Q: The target is the PRC barrel domain of ribosome maturation factor RimM from Gluconacetobacter diazotrophicus, and the binder is an antibody Fv.

Target: QDEFYFTDLIGMDVRAQGTDAPLGRVLVVHDYGAGVSLELGGQGHAPLILPFTRACFPVVDVAAGRIEAVLPDEIEVQGDLSD

Starting design: VH: QVQLVQSEAEVKKPGSSVKVSCKASGGLFINSAISWVRQAPGQGLEWMGGIILMFGSINYAQKFQGRVTITADKSTSTAYMELSSLRSEDTAVYYCARMIWGTVDDSDDDYDYWGQGTLVTVSS VL: DIQMTQSPSSLSASVGDRVTITCRASQSIGSALNWYQQKPGKAPKLLIYAASKLESGVPSRFSGSGSGTDFTLTISSLQPEDFATYYCQQELTFPLTFGQGTKVEIK

In silico complex, binder last:
């Protein structure tokens, strides 16, 4: 309960908040000094990199295996939502 | 419930360092971040840096890079901000703030809690 | 860094007035915008997050709107306890940045 490791996030399902549209799974956690970002993709989804902020990821629930994301307007988005 | 209690006000000489503590009485949740924000007298809010607890990821505003160090101690539920090479313009109130990511059972985006502030006065 | 610019820097208003404060980001931040209220000698208090979502316990006379680069905080009917300084803050990317503040004073 007191600790999460970023490896627990890898493979977690990511859904768009509100619509529940799938955005793929967490592929990579990036930490390059400008903050942490999650790279999403797999299962036919193009890679999408979003900053790990509450605005972009309002829900992060390791126990439920679920992450909810909100795509910011005009941010560089590499994902393709086919559903 | 979570309260953030900061260390007491300090008076420092130029060139010294200060370390401000921020204890979370309800614990430091791994799904949270601690930010440090300062406010000089009569001035606005200035973000200094923060730590994302899940990753131990630390980010600093460029203005403070090289002078600020942010750490956290999970065993004592306490975050720290240390500012070195103090100058008179570093006289300010220093706040810690906790930001929380939500869960599916409790989308608790409503818990954005601030400490009471710590006045640091830098004078000869 | 994303610069946040608030307008006006200060305003005078009477109880019951509708008050509007604007905030402009130097680049798109989507809806990653918070509004804080700060009274003298106190820590800031979160009012609005995600541009338009009301924090628990905040009166419904406060509302937020906007996305991208242009955001507005509205107080529909100003109350005596609303005389304070208001700050916007972007939460899209580090470093997090605040607007310079808007002081709301009694006329």
């Amino acid at each position: 309960q007191d600790e999460f490791y970023f490896t627990d996030l890898i493979g977690m399902d990511v859904r768009a908040q509100g619509t529940d549209a799938p955005l793929g799974r967490v592929l990579v956690v990036h930490d390059y000094g400008a903050g942490v970002s999650l790279e999403l993709g797999g299962q036919g989804h193009a890679p999408l990199i979003l900053p790990f902020t509450r605005a972009c990821f309002p829900v992060v629930d390791v126990a439920a295996g679920r992450i909810e994301a909100v795509l910011p307007d005009e941010i560089e988005v590499q994902g393709d939502l086919s559903d | 419930q979570v309260q953030l209690v900061q260390s007491e006000a300090e008076v420092k000489k130029p060139g010294s360092s200060v370390k401000v503590s921020c204890k979370a009485s309800g614990g430091l949740f791994i799904n949270s971040a601690i930010s440090w924000v300062r406010q000089a007298p009569g001035q606005g809010l200035e973000w200094m840096g923060g730590i994302i607890l899940m990753f131990g990821s630390i980010n600093y505003a460029q203005k403070f890079q090289g002078r600020v160090t942010i750490t956290a101690d999970k065993s004592t539920s306490t975050a720290y901000m240390e500012l070195s090479s103090l100058r008179s313009e570093d006289t300010a109130v220093y706040y810690c703030a906790r930001m929380i990511w939500g869960t599916v059972d409790d989308s608790d985006d409503d818990y954005d809690y601030w400490g009471q502030g710590t006045l640091v006065t830098v004078s000869s | 860094d994303i610069q946040m610019t608030q307008s006006p820097s200060s305003l005078s208003a009477s109880v019951g007035d509708r008050v509007t404060i604007t905030c402009r980001a130097s680049q798109s931040i989507g809806s990653a915008l918070n509004w804080y209220q700060q009274k003298p000698g106190k820590a800031p208090k979160l009012l609005i997050y995600a541009a338009s979502k009301l924090e628990s316990g905040v009166p419904s006379r406060f509302s937020g709107s906007g996305s991208g680069t242009d955001f507005t905080l509205t107080i529909s009917s100003l109350q005596p306890e609303d005389f304070a300084t208001y700050y916007c803050q972007q939460e899209l990317t580090f470093p997090l940045t605040f607007g310079q503040g808007t002081k709301v004073e009694i006329k």

How does the antibody sit?

A: Structures and outcomes here are computed, not measured, with each mutation judged by how a prediction model rates the interface. Numbering is sequential along each chain; HC and LC mark the antibody's heavy and light chains, and unmarked residues are the target's.

In CDR-H2, HC I52, HC M54 and HC F55 cover a hydrophobic patch formed by F6, L9, V29, V36 and F52. In CDR-H3, HC W101 nestles against F52, F57 and V60, while the following backbone hydrogen-bonds to P58, V60 and D61. HC D112 and LC E91 form salt bridges with R54.

Q: What does HC G102->F + HC V104->M do?

A: The glycine pairs with the backbone of P58 and V60, and the valine rests on D61 and R66. This candidate ranks far worse and has no reliable pose. Added bulk may crowd the loop's close approach.

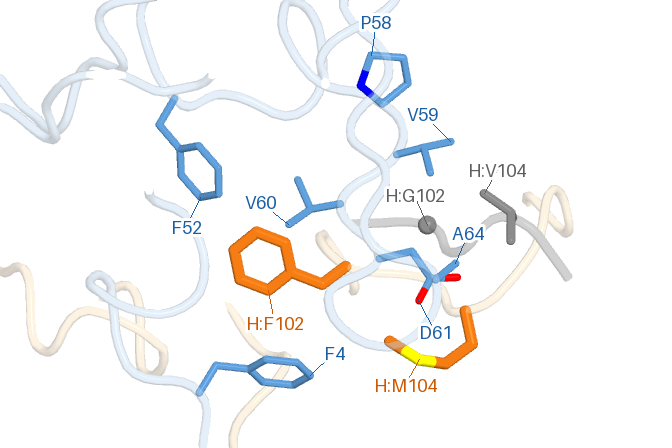
HC G102->F + HC V104->M overlaid on the earlier pose near P58, V60 and D61, with old side chains gray, new ones orange and target residues blue. Only one of the repeated predictions is pictured each time, with dashes for its possible hydrogen bonds; the discussion ignores those that don't recur across predictions.

Q: And HC T103->K + LC G30->W?

A: The threonine touches D61, and the glycine grazes P72 and D73. The pair is predicted to be harmless but no help, so the starting design stays. The lysine still touches D61, and the tryptophan lies against L50, P51, C56 and P72. Extra contacts evidently need not improve a design.

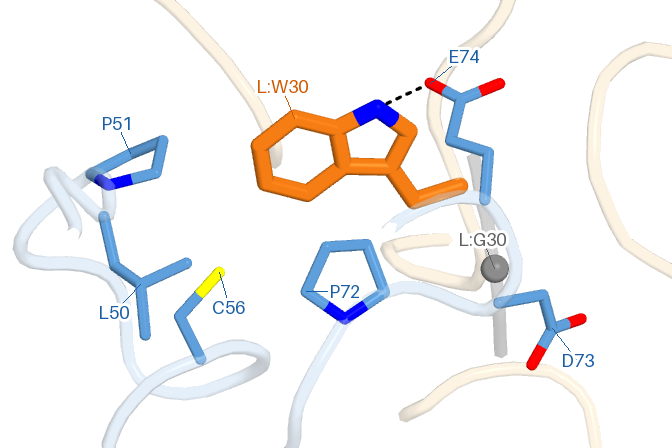
LC G30->W beside L50, P51, C56 and P72.

Q: What about HC I100->E + HC D112->S + LC S31->R?

A: The isoleucine brushes R54, the aspartate pairs with it, and the serine has no steady partner. This is a better predicted binder and becomes the best design so far. LC R31 forms a salt bridge with D73, and the HC E100 backbone hydrogen-bonds to R54. These gains may outweigh the loss of R54's original salt bridges, though no mutation earns the credit alone.

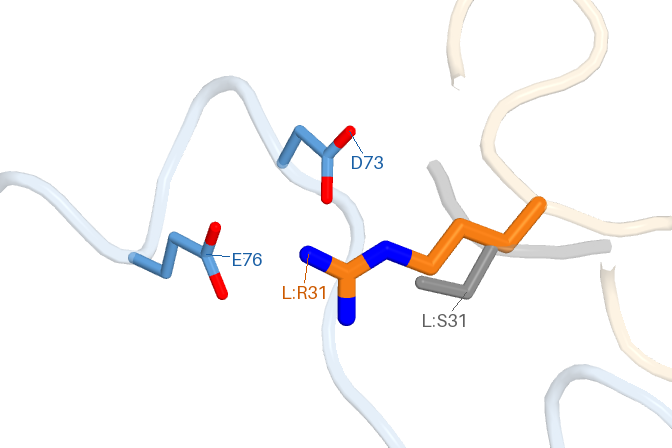
LC S31->R beside D73 and E76.

Q: From there, HC E100->I + HC V104->K?

A: The glutamate's backbone bonds to R54, and the valine lies against D61 and R66. The change is predicted to weaken binding greatly, leaving the placement uncertain. The starting design docks with HC I100, so suspicion falls on the lysine, whose positive charge would sit near R66.

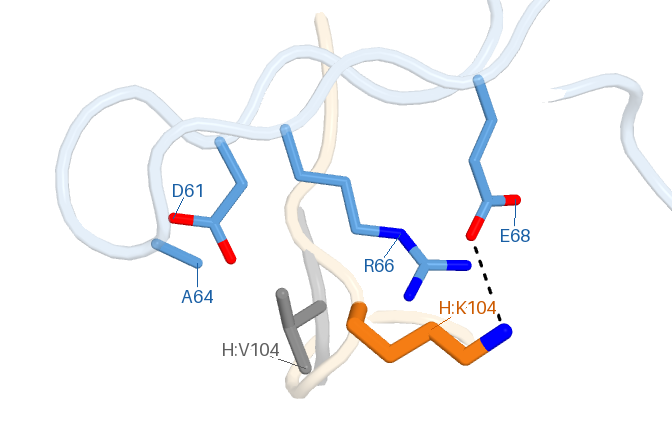
HC V104->K beside D61, R66 and E68.

Q: How does HC F55->K + HC G102->A + LC R31->I fare?

A: The phenylalanine covers the hydrophobic patch, the glycine bonds to P58 and V60, and the arginine pairs with D73. The candidate is far inferior by the score, with no dependable pose. Burying a charge among hydrophobic residues is a likely cost, as is losing the salt bridge.

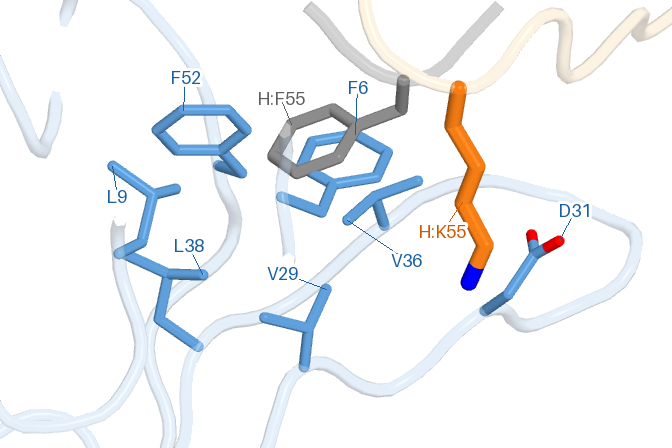
HC F55->K beside F6, L9, V29, V36 and F52.

Q: What of HC I52->L + HC S57->D?

A: The isoleucine touches V36 and F52, and the serine hydrogen-bonds to D31. This ranks much worse, and its contacts cannot be trusted. The aspartate may repel D31, although the leucine could contribute too.

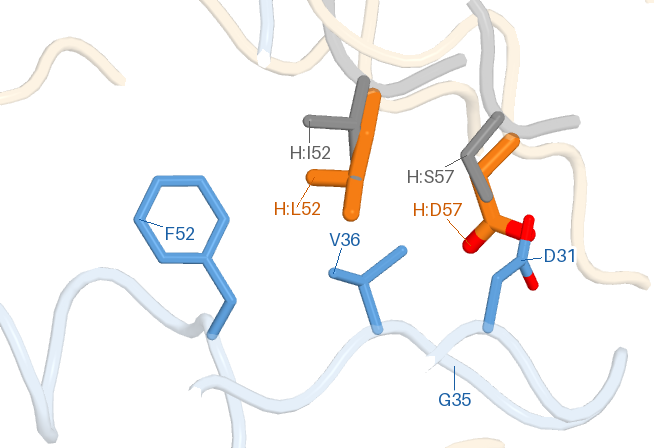
HC I52->L + HC S57->D beside D31, V36 and F52.

Q: And HC I52->L + LC R31->S + LC F94->N?

A: The isoleucine meets V36 and F52, the arginine D73, and the phenylalanine A34 and G35. Together the mutations are predicted to be harmful. The leucine keeps only V36, the salt bridge disappears, and the asparagine holds A34 but releases G35. Any of these losses could matter.

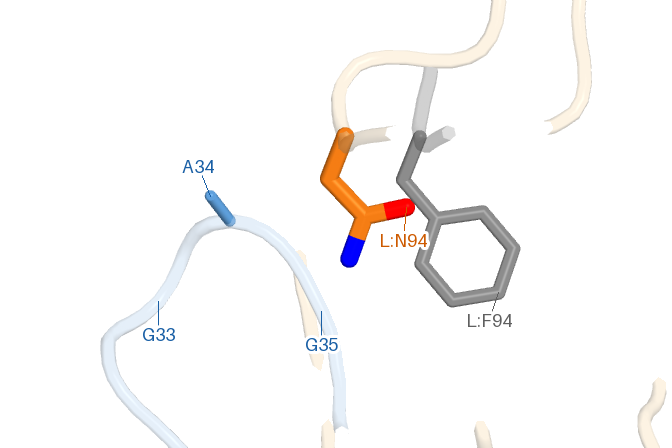
LC F94->N beside G33, A34 and G35.

Q: What happens with HC G102->V + HC V104->W + LC L92->H?

A: The glycine and valine hold CDR-H3 against P58, V60 and D61, while the leucine touches P51. The result is a far poorer predicted binder with no settled placement. Larger side chains may again disturb the loop's fit.

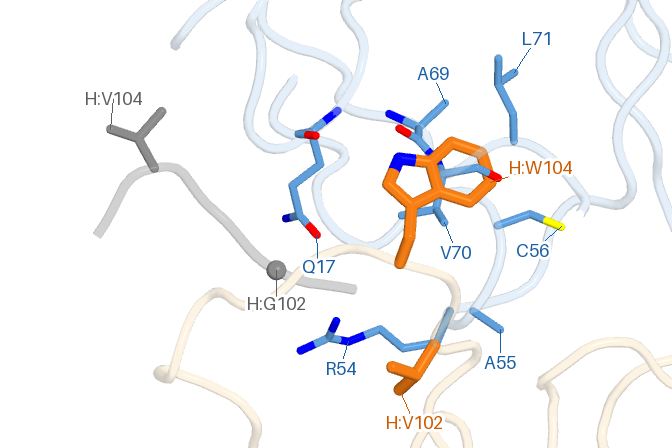
HC G102->V + HC V104->W overlaid on the earlier pose, with Q17, R54, A55 and V70 drawn.

Q: How about HC M54->I + HC E100->T + HC S112->D?

A: In the best design so far, the methionine reaches Y5, F52 and V60, the glutamate's backbone bonds to R54, and the serine has no steady partner. This candidate ranks worse. The isoleucine retains only F52, perhaps because it is shorter and branched, and the threonine and aspartate merely skim R54.

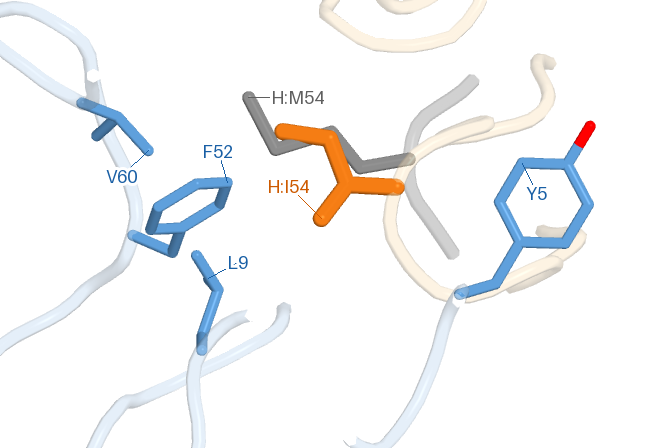
HC M54->I beside Y5, L9, F52 and V60.

Q: And HC I52->V + LC E91->Y + LC F94->L?

A: The isoleucine contacts V36 and F52, the glutamate now only grazes T53 and R54, and the phenylalanine rests on A34 and G35. These mutations are predicted to weaken binding sharply. No credible pose emerges, so contacts cannot say why.

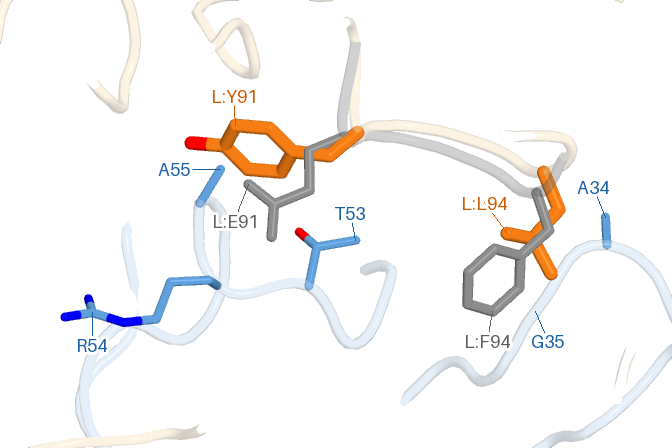
LC E91->Y + LC F94->L overlaid on the earlier pose near A34, G35, T53 and R54.

Q: What does HC G102->R + HC Y111->F + LC F94->L do?

A: The glycine bonds to P58 and V60, the tyrosine leans on R54, and the phenylalanine meets A34 and G35. The candidate is inferior by the score. Those contacts all survive, so the backbone pairing does not strictly require glycine. However, HC R102 sits near R54, suggesting repulsion, and HC M54 loses F52.

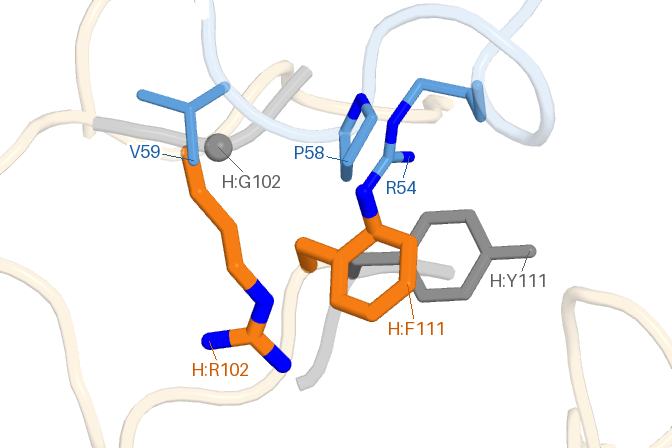
HC G102->R + HC Y111->F beside R54, P58 and V59.

Q: What about HC F55->Y + LC T93->L?

A: The phenylalanine sits in the hydrophobic patch, and the threonine hardly reaches A34. The pair is predicted to be very harmful, and docking becomes uncertain. The patch may not accommodate tyrosine's polar hydroxyl, though the leucine's effect cannot be separated.

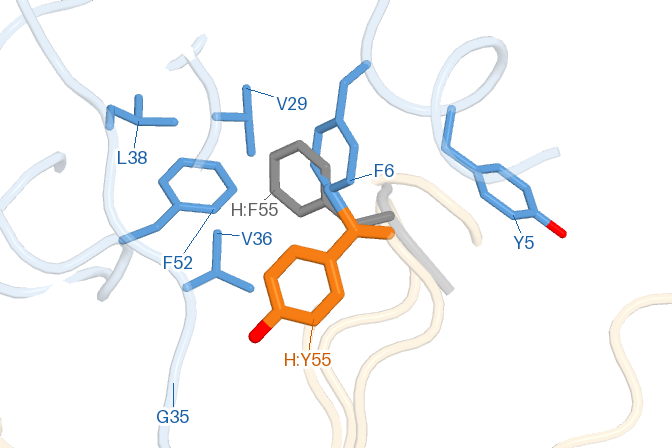
HC F55->Y beside F6, V29, V36 and F52.

Q: And HC I52->L + HC M54->I?

A: The isoleucine touches V36 and F52, and the methionine Y5, F52 and V60. This is a poorer predicted binder. HC L52 loses F52, while HC I54 touches L9 and F52 but gives up Y5 and V60. Both replacements are hydrophobic, so shape appears to matter too.

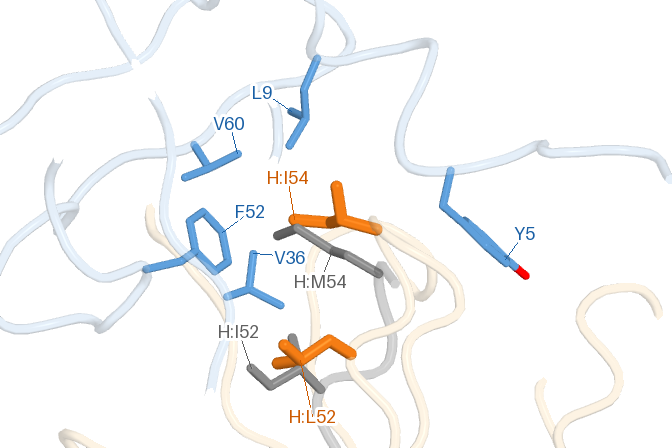
HC I52->L + HC M54->I beside Y5, L9, V36, F52 and V60.

Q: How does HC I52->L + HC E100->T + HC W101->F fare?

A: The isoleucine meets V36 and F52, the glutamate bonds to R54, and the tryptophan spans F52, T53, R54, F57 and V60. It ranks far worse, without a trustworthy pose. A smaller ring may underfill the tryptophan's site, but the other mutations also appear in poorer candidates.

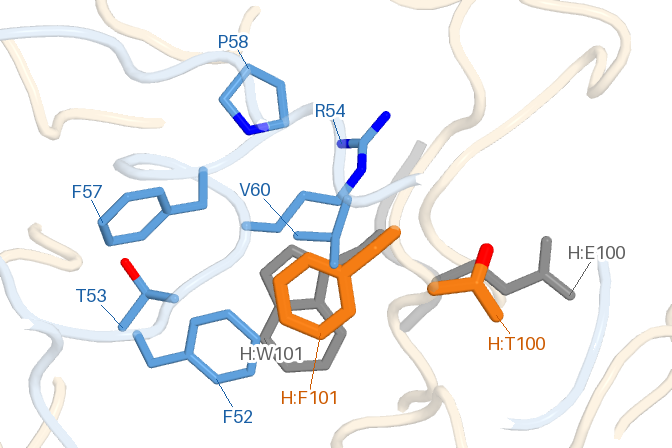
HC E100->T + HC W101->F beside F52, R54, F57 and V60.

Q: What of HC F55->I + LC R31->Y + LC K53->R?

A: The phenylalanine fills the hydrophobic patch, the arginine pairs with D73, and the lysine brushes Q17. The combination is predicted to weaken binding. HC I55 reaches only V29 and V36, and its CDR-H2 neighbors lose contacts too. LC Y31 trades the salt bridge for A55, P72 and a hydrogen bond to V70's backbone, while LC R53 makes only glancing contacts. The thinner hydrophobic packing probably goes uncompensated.

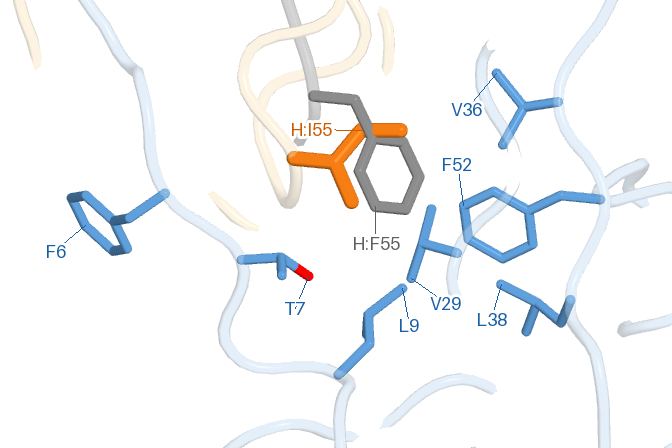
HC F55->I beside F6, L9, V29, V36 and F52.

Q: And HC I52->L + HC G102->V + LC L92->D?

A: The isoleucine contacts V36 and F52, the glycine P58 and V60, and the leucine P51. By the score this is greatly inferior, with no clear placement. Branched valine may strain the backbone pairing, and aspartate is a poor match for a proline ring.

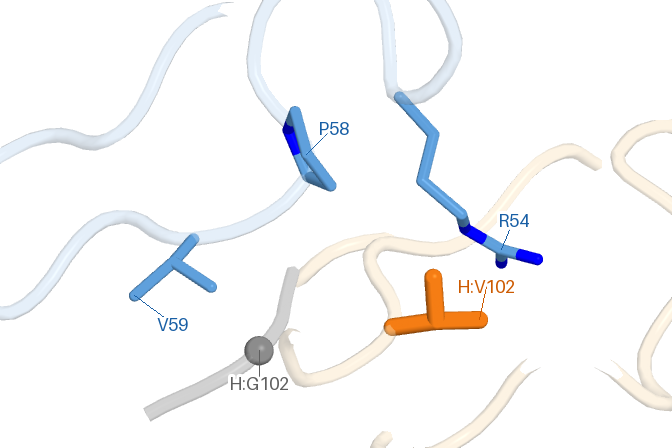
HC G102->V beside R54, P58 and V59.

Q: What happens with HC S57->H + HC Y111->L?

A: The serine hydrogen-bonds to D31, and the tyrosine lies against R54. The pair is predicted to be helpful and joins the best design so far. The histidine keeps the D31 bond, adds one to G33's backbone, and fits against G33, G35 and V36. The leucine still touches R54, which gains a salt bridge with LC E55 but loses its bond to HC E100. Either the histidine's broader fit or the rearrangement around R54 could be responsible.

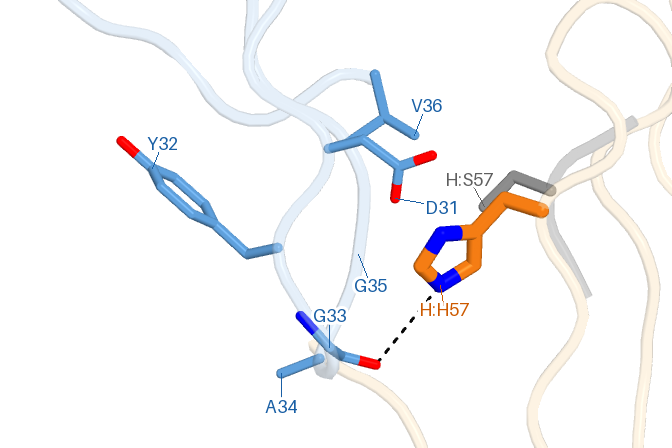
HC S57->H beside D31, G33, G35 and V36.

Q: From there, HC M99->Q + HC S107->Q + LC A32->N?

A: The methionine rests on R54, the serine has no steady partner, and the alanine grazes A55. This candidate ranks better, and its mutations are kept. HC Q99 stays on R54, HC Q107 hydrogen-bonds to Q17 and touches V59, and LC N32 hydrogen-bonds to T53. These amides may reach partners that serine and alanine cannot, offsetting bonds lost from HC W101 to F57 and from LC S67 to D73.

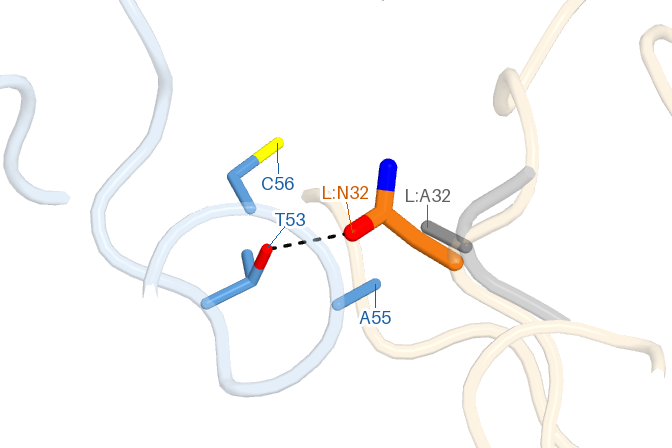
LC A32->N beside T53, A55 and C56.

Q: Which design is best overall?

A: The one carrying HC S57->H + HC M99->Q + HC I100->E + HC S107->Q + HC Y111->L + HC D112->S + LC S31->R + LC A32->N. It is a far better predicted binder than the start, with a confidently modelled interface.

Final design: VH: QVQLVQSEAEVKKPGSSVKVSCKASGGLFINSAISWVRQAPGQGLEWMGGIILMFGHINYAQKFQGRVTITADKSTSTAYMELSSLRSEDTAVYYCARQEWGTVDDQDDDLSYWGQGTLVTVSS VL: DIQMTQSPSSLSASVGDRVTITCRASQSIGRNLNWYQQKPGKAPKLLIYAASKLESGVPSRFSGSGSGTDFTLTISSLQPEDFATYYCQQELTFPLTFGQGTKVEIK

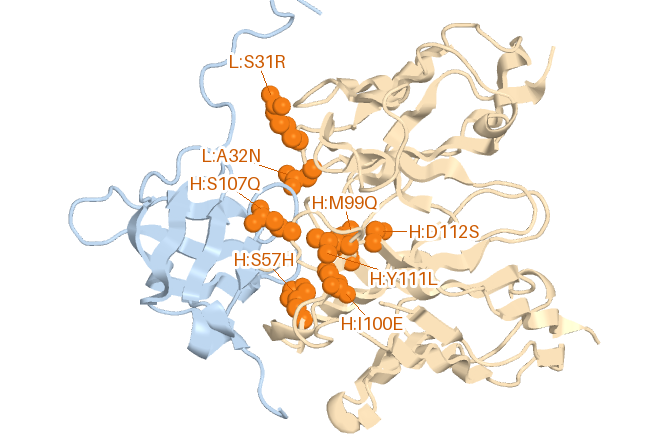
The whole final complex, target pale blue and binder pale orange, with side chains that differ from the start as orange spheres.

Q: What does this target want from a binder?

A: The predictions favor a closely fitted hydrophobic core of HC I52, HC M54, HC F55 and HC W101 around F52, with compact HC G102 and HC V104 letting the backbone bond to P58, V60 and D61. Around it they favor polar partners: histidine at HC 57 for D31 and G33, amides at HC 107 and LC 32 for Q17 and T53, arginine at LC 31 for D73, and glutamate at LC 55 for R54.

Because the mutations come in groups, individual preferences remain inferences. The predictions argue against polar or reshaped side chains in the core, bulk at HC 102 and HC 104, a negative charge beside D31, and positive charges beside R54 or R66.